# Mutating a minibinder against a RimI-like acetylase

The target is a ribosomal protein S18 acetylase RimI-like enzyme from Pseudomonadota. Its site combines strands carrying several nonpolar side chains with nearby helices and charged loops.

Target sequence: MNMDIRPARLSDLDALVHLDTVAAHDERRAVQIKGWIEDRFCHVIEVDGDIAAYGVLHHHFFDSGFIEMLMVGEKFRRRRLGLKLVDHFQSICECPKLFTSTNRSNEAMQSLLKEAGFRESGHIDNLDADDPEQVFFWPCKR

Starting binder, 66 residues: QTRPARLAELAAENPPDPDADVQANVRGSRPSSIDDLLDEDGELTPYARDLLASGQGPAVEPFIRQ

The two are predicted to dock like this:
Amino acid sequence: MNMDIRPARLSDLDALVHLDTVAAHDERRAVQIKGWIEDRFCHVIEVDGDIAAYGVLHHHFFDSGFIEMLMVGEKFRRRRLGLKLVDHFQSICECPKLFTSTNRSNEAMQSLLKEAGFRESGHIDNLDADDPEQVFFWPCKR
Amino acid sequence: QTRPARLAELAAENPPDPDADVQANVRGSRPSSIDDLLDEDGELTPYARDLLASGQGPAVEPFIRQ
């Protein structure tokens, strides 16, 4: 099994839209993915030549790193690819601080982030009814 | 069987999976109708499977209770 993590290219767009389970139900998602690719925030995992997952990292969260999205293709689940993307972003983050967030109800993502060494760093109410956004923090450096 | 009852049955059969590499939530976005969760054959959509596997059953609950 050959696995490679690389920046996304515009030629990946159709594969990423197909992989993303939200894109079938929210037409704005394809526009978002295109923008993330064009801004060079989007990275993909290839497994044996197939795009298996993508993630989005930018540095516009109070001038700190922020992981905006992690999406693992349904056929590629249970291979720890989400964690591999997070590890990759931790290695390339150019800011002293790296943040991300997920809904409190998303216990799988919270477990993944804690395994990657993130710590809880507050929450944001009022984004979704009765499901606060948990904020997580990882110190990139020193 | 009604579609909400079918969804309740499928949700019960698809408990959270803490070992899944699942990111299903779209920030600020939730299912807008039961059609986002069930297909024409009364089976879970890939979106619904992601919500359930990741422990985001609360996003599905309103469509079970009608």
């Amino acid at each position: 099994m050959n696995m490679d993590i690389r920046p996304a290219r515009l030629s990946d767009l159709d594969a990423l839209v197909h992989l993303d389970t939200v894109a079938a139900h929210d037409e704005r998602r394809a526009v978002q993915i295109k923008g993330w690719i064009e801004d060079r925030f989007c990275h993909v995992i290839e497994v044996d030549g197939d795009i298996a997952a993508y993630g989005v990292l930018h540095h516009h969260f109070f001038d700190s790193g922020f992981i905006e999205m992690l999406m693992v293709g349904e056929k590629f689940r249970r291979r720890r690819l989400g964690l591999k993307l997070v590890d990759h972003f931790q290695s390339i983050c150019e800011c002293p601080k790296l943040f991300t967030s997920t809904n409190r109800s998303n216990e799988a993502m919270q477990s993944l982030l804690k395994e990657a060494g993130f710590r809880e760093s507050g929450h944001i109410d009022n984004l979704d009814a009765d499901d606060p956004e948990q904020v997580f923090f990882w110190p990139c450096k020193r | 069987q009604t579609r909400p009852a079918r969804l309740a049955e499928l949700a019960a059969e698809n408990p959270p999976d803490p070992d899944a590499d699942v990111q299903a939530n779209v920030r600020g976005s939730r299912p807008s109708s039961i059609d986002d969760l069930l297909d024409e054959d009364g089976e879970l959509t890939p979106y619904a499977r992601d919500l359930l596997a990741s422990g985001q059953g609360p996003a599905v609950e309103p469509f079970i209770r009608q």

All structures and binding effects here are computed predictions, not experimental findings. Each candidate is made from, and compared with, the best design so far, called the reference.

## A24K

Is A24K positive, negative, or null for affinity?

Prediction: Null, most likely. The binder's loop alanine has no steady contact. Lysine packs against target E68, L70, S101 and M109 and hydrogen-bonds to the strand backbone. These contacts do not explain the tie, and the reference stays.

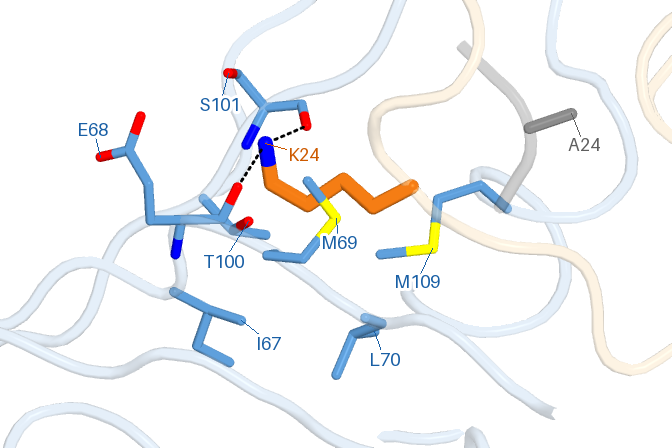
A24K near target E68, L70 and S101, with the old binder laid onto the new pose (old side chain gray, new orange, target residues blue). The close-ups each come from a single predicted structure, whose polar contacts are dashed; the text counts only contacts that most of the models share.

## V22E/D35Q

Which tag fits V22E/D35Q: better, worse, or tie?

Prediction: Worse, by far. Binder V22 rests against target R77, while binder D35 grazes target H25. Although glutamate might seem suited to an arginine neighbour, the candidate cannot be placed reliably, and neither mutation can be singled out.

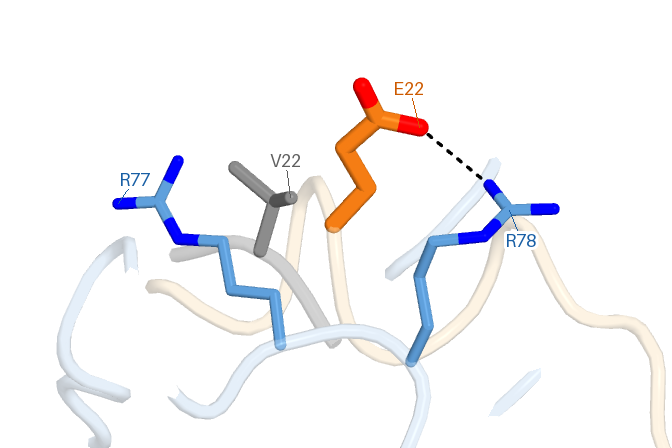
V22E beside target R77 and R78.

## Q23M/T45M/G55I

Would Q23M/T45M/G55I be preferred over the reference?

Prediction: No, the reference binds far better. In the binder's loops, Q23 brushes target L70 and M71, T45 lies against target H25, and G55 skims target S105. No dependable pose emerges after mutation. Losing glycine's backbone freedom may contribute.

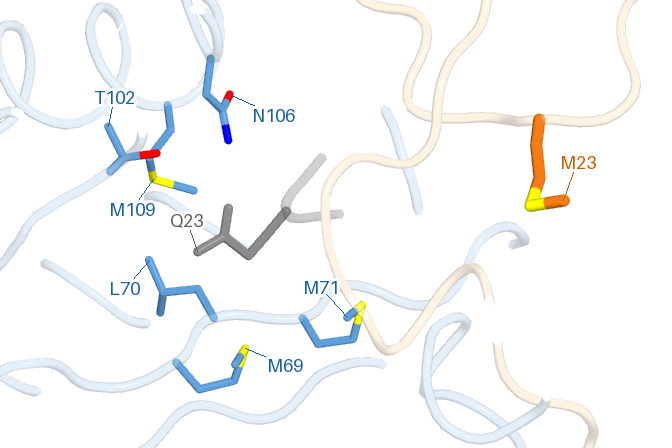
Q23M laid onto the earlier pose, near target L70, M71 and M109.

## V22Q/Q23V/Q56H

Is V22Q/Q23V/Q56H positive, negative, or null for affinity?

Prediction: Null, most likely. Binder V23 gains packing with target L70 and a backbone hydrogen bond with V72, while binder position 56 moves from target S105 and N106 to N103. However, position 22 loosens against target R77, and binder R30 loses its salt bridges. Gains and losses may cancel.

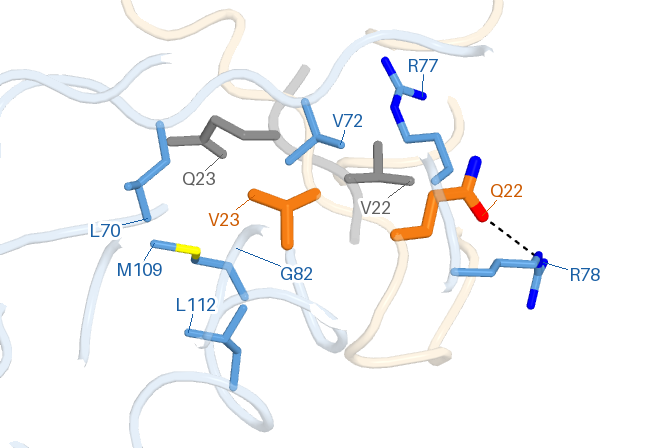
Q23V and V22Q near target L70, V72 and R77.

## V22W/Q23I/A24K

Is V22W/Q23I/A24K better, worse, or a tie?

Prediction: Better. All three mutations enter the reference. The pose shifts, and binder W22 extends valine's contact with target R77 to R78 and V72, pairing backbones with the latter. Its broad ring plausibly suits the arginines' long side chains.

Binder I23 turns a glancing contact with target M71 into packing, and binder K24 hydrogen-bonds to the backbone of target I67, E68, L70 and S101. Since A24K alone ties, the gain appears to need at least one neighbouring mutation.

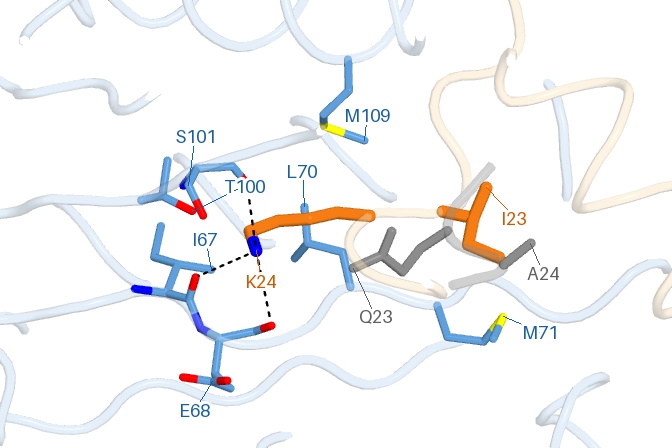
A24K and Q23I near target E68, L70 and M71, with the old binder laid onto the new pose.

## R27K/S54P

Would R27K/S54P be preferred for engaging the target?

Prediction: No, the reference binds far better. Binder R27 forms salt bridges with target D128 and E133, while binder S54 only grazes the target. The candidate has no trustworthy pose. Lysine keeps the charge, and proline may disturb the binder's second helix, but their effects are not separated.

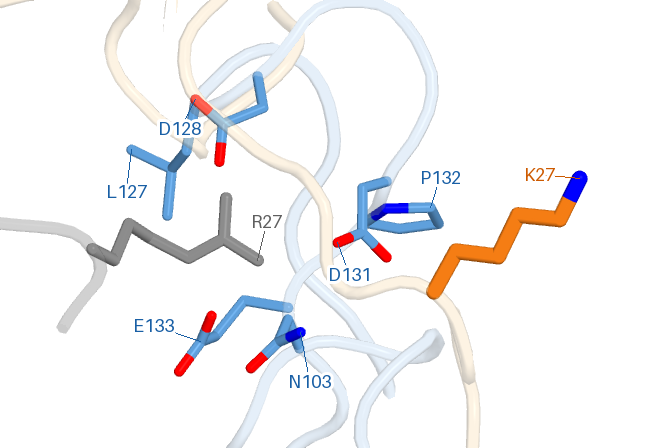
R27K laid onto the earlier pose, near target D128 and E133.

## W22E/I23Y

How does W22E/I23Y rate for affinity: positive, negative, or null?

Prediction: Negative, most likely. Binder E22 still touches target R77 but loses tryptophan's contacts with V72 and R78. Binder Y23 only brushes target M71. Reduced packing along this loop probably outweighs new contacts at binder S54 and Q56.

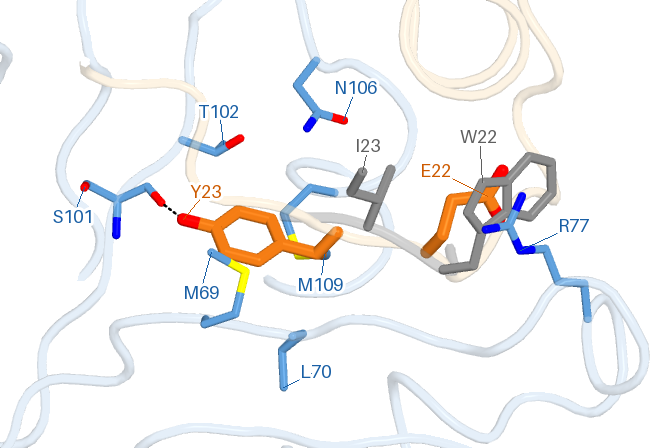
I23Y and W22E near target L70, R77 and M109.

## I23E

Which tag fits I23E: better, worse, or tie?

Prediction: Worse. Glutamate still meets target M71, but the backbone hydrogen bond to target N106 disappears, as does binder R27's packing with target E133. A charged group probably suits methionine less well than nonpolar isoleucine does.

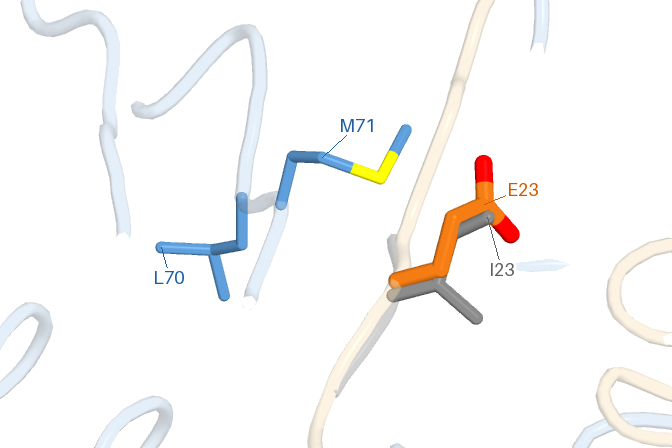
I23E beside target L70 and M71.

## K24F/S54A

Would K24F/S54A be preferred over the reference?

Prediction: No; neither binds better. Binder F24 keeps the backbone pairing with target L70 and trades lysine's side-chain hydrogen bonds for wider packing, including target I67, M69 and L113. Binder position 54 remains peripheral, and T45 loses its packing with target H25. The exchange may be roughly even, and K24 stays.

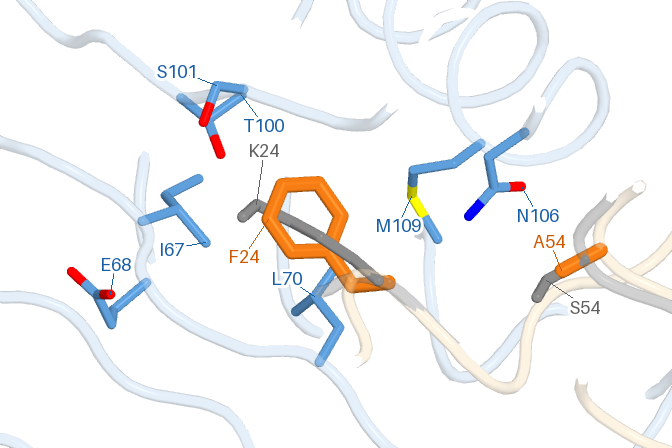
K24F and S54A with target I67, L70 and N106.

## G55D

Is G55D positive, negative, or null for affinity?

Prediction: Strongly negative, most likely. The backbone of binder G55 hydrogen-bonds to target S105, whereas aspartate leaves the complex without a reliable arrangement. This loop, just after the second helix, may need a shape that glycine adopts most easily.

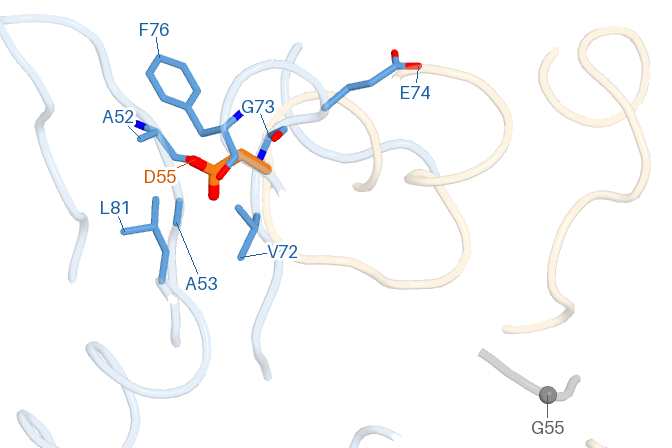
G55D laid onto the earlier pose, with target V72, G73 and E74.

## K24A/Y47L

Is K24A/Y47L better, worse, or a tie?

Prediction: Worse. Binder A24 gives up lysine's hydrogen bonds and packing along the target strands. In the second helix, binder L47 scarcely reaches target V22 and H25, where tyrosine rests. Binder W22 also loses its backbone bond to target V72. Either smaller side chain could be responsible.

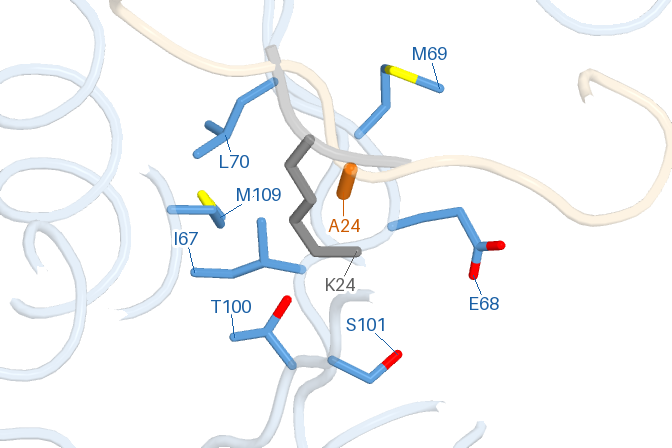
K24A near target E68, L70 and S101.

## N25R/G55S

Would N25R/G55S be preferred for engaging the target?

Prediction: No, the reference binds far better. Binder N25 and G55 hydrogen-bond to the target's E68 backbone and S105, respectively. The candidate finds no convincing placement. This fits a need for glycine at 55, though N25R may also hurt.

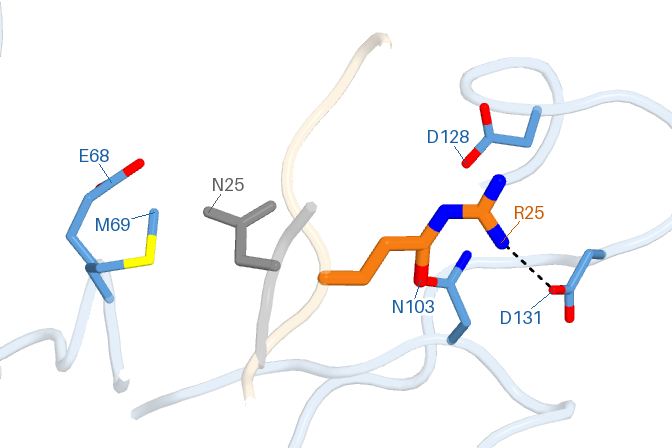
N25R near target E68, D128 and D131.

## R27P

How does R27P rate for affinity: positive, negative, or null?

Prediction: Strongly positive, most likely. It joins the reference. The binder loop surrenders arginine's salt bridges to target D128 and E133, and proline settles against target F66 and E133. Binder R30, Q56 and P58 also gain packing. Proline's ring may suit the aromatic surface while holding the loop in a useful shape.

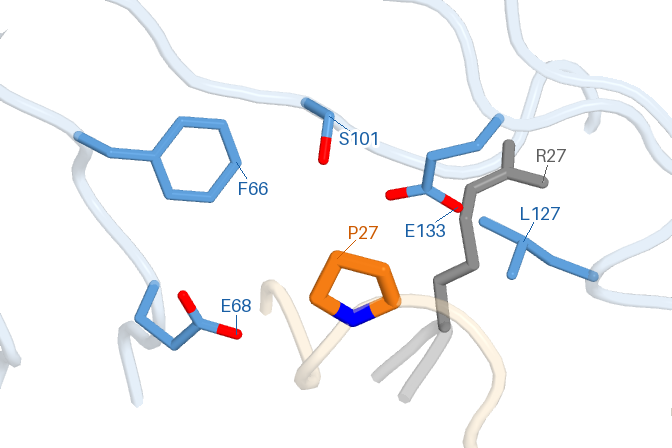
R27P near target F66 and E133, with the old binder laid onto the new pose.

## I23Q/V26K/P27K

Which tag fits I23Q/V26K/P27K: better, worse, or tie?

Prediction: Worse, by a wide margin. Binder Q23 retains contact with target M71 but loses the bond to N106. Binder K26 trades packing with target M69 for a salt bridge to E68, and binder K27 leaves target F66 for L127. The added charge pair apparently cannot compensate for the combined losses.

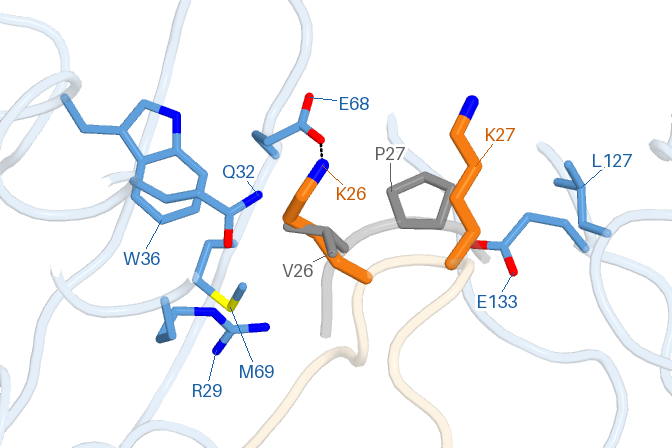
P27K and V26K near target W36, E68 and L127.

## P27H/S54T/P58N

Would P27H/S54T/P58N be preferred over the reference?

Prediction: No, the reference binds better. Binder H27 loses the fit against target F66 and E133, while N58, in the binder's third helix, loses packing with target S105 and D131. Position 54 stays marginal. Removing either proline could explain the decline.

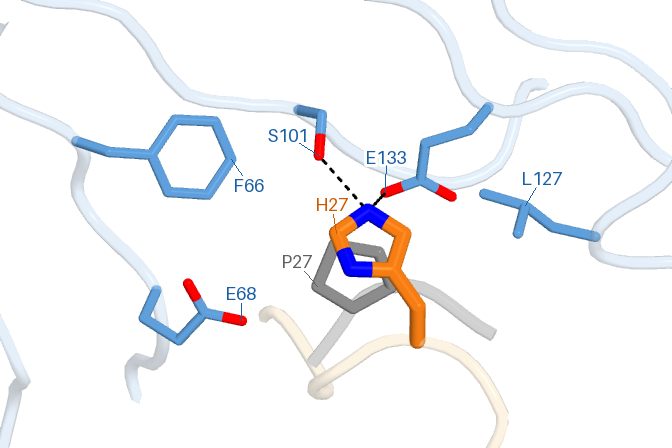
P27H near target F66, E68 and E133.

## V26P/D36L

Is V26P/D36L positive, negative, or null for affinity?

Prediction: Positive, most likely. Both are carried forward. Binder P26 keeps valine's contacts with target W36 and M69 and adds E68. Binder L36 still meets target H25 and now reaches D26, while binder D21 gains a salt bridge with target R80. A stiffer loop or the removal of an acid near target D26 could each help.

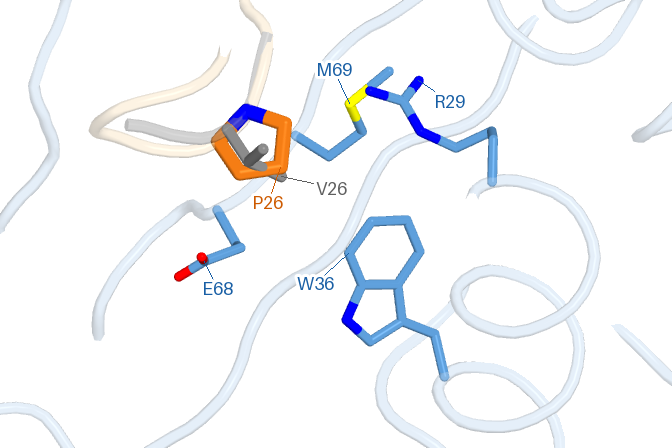
V26P near target W36, E68 and M69.

## P26N

Is P26N better, worse, or a tie?

Prediction: Much worse. Asparagine only skims target W36, E68 and M69, where proline sits snugly, and neighbouring binder P27 loses target F66. A polar, more flexible residue probably loosens this whole stretch.

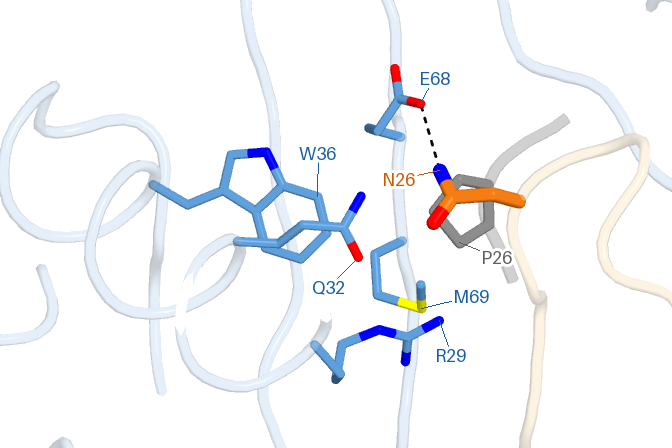
P26N near target R29, W36 and M69.

## What does this target want from a binder?

The best design carries V22W/Q23I/A24K/V26P/R27P/D36L and is predicted to bind far better than the start.

Final sequence: QTRPARLAELAAENPPDPDADWIKNPPGSRPSSIDLLLDEDGELTPYARDLLASGQGPAVEPFIRQ

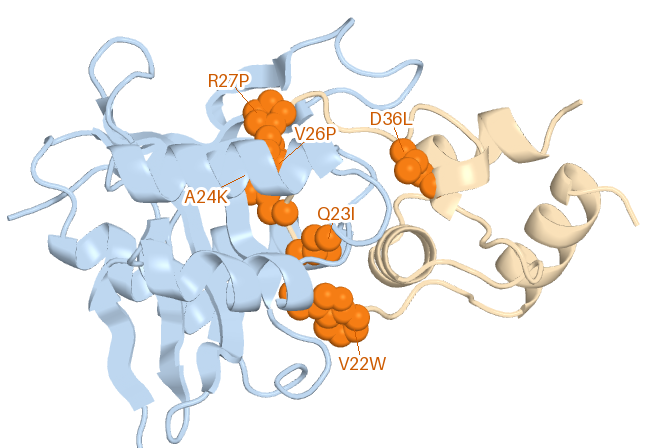
The final complex, with the target pale blue, the binder pale orange, and side chains that differ from the start as orange spheres.

The predictions favor an interface carried by binder loop positions 22 to 27. They favor a broad aromatic at 22 against target V72, R77 and R78, and a branched nonpolar residue at 23 against target M71. Position 24 appears to need reach along the target strands, supplied by lysine or phenylalanine. Prolines are favored at 26 and 27, against target W36 and F66.

Around this loop, the models favor keeping binder G55. Support for binder L36, Y47 and P58 is less direct, since they change only alongside other mutations. The predictions argue against glutamate at 23 and perhaps 22, polar replacements for the loop prolines, and sacrificing close packing to gain a salt bridge.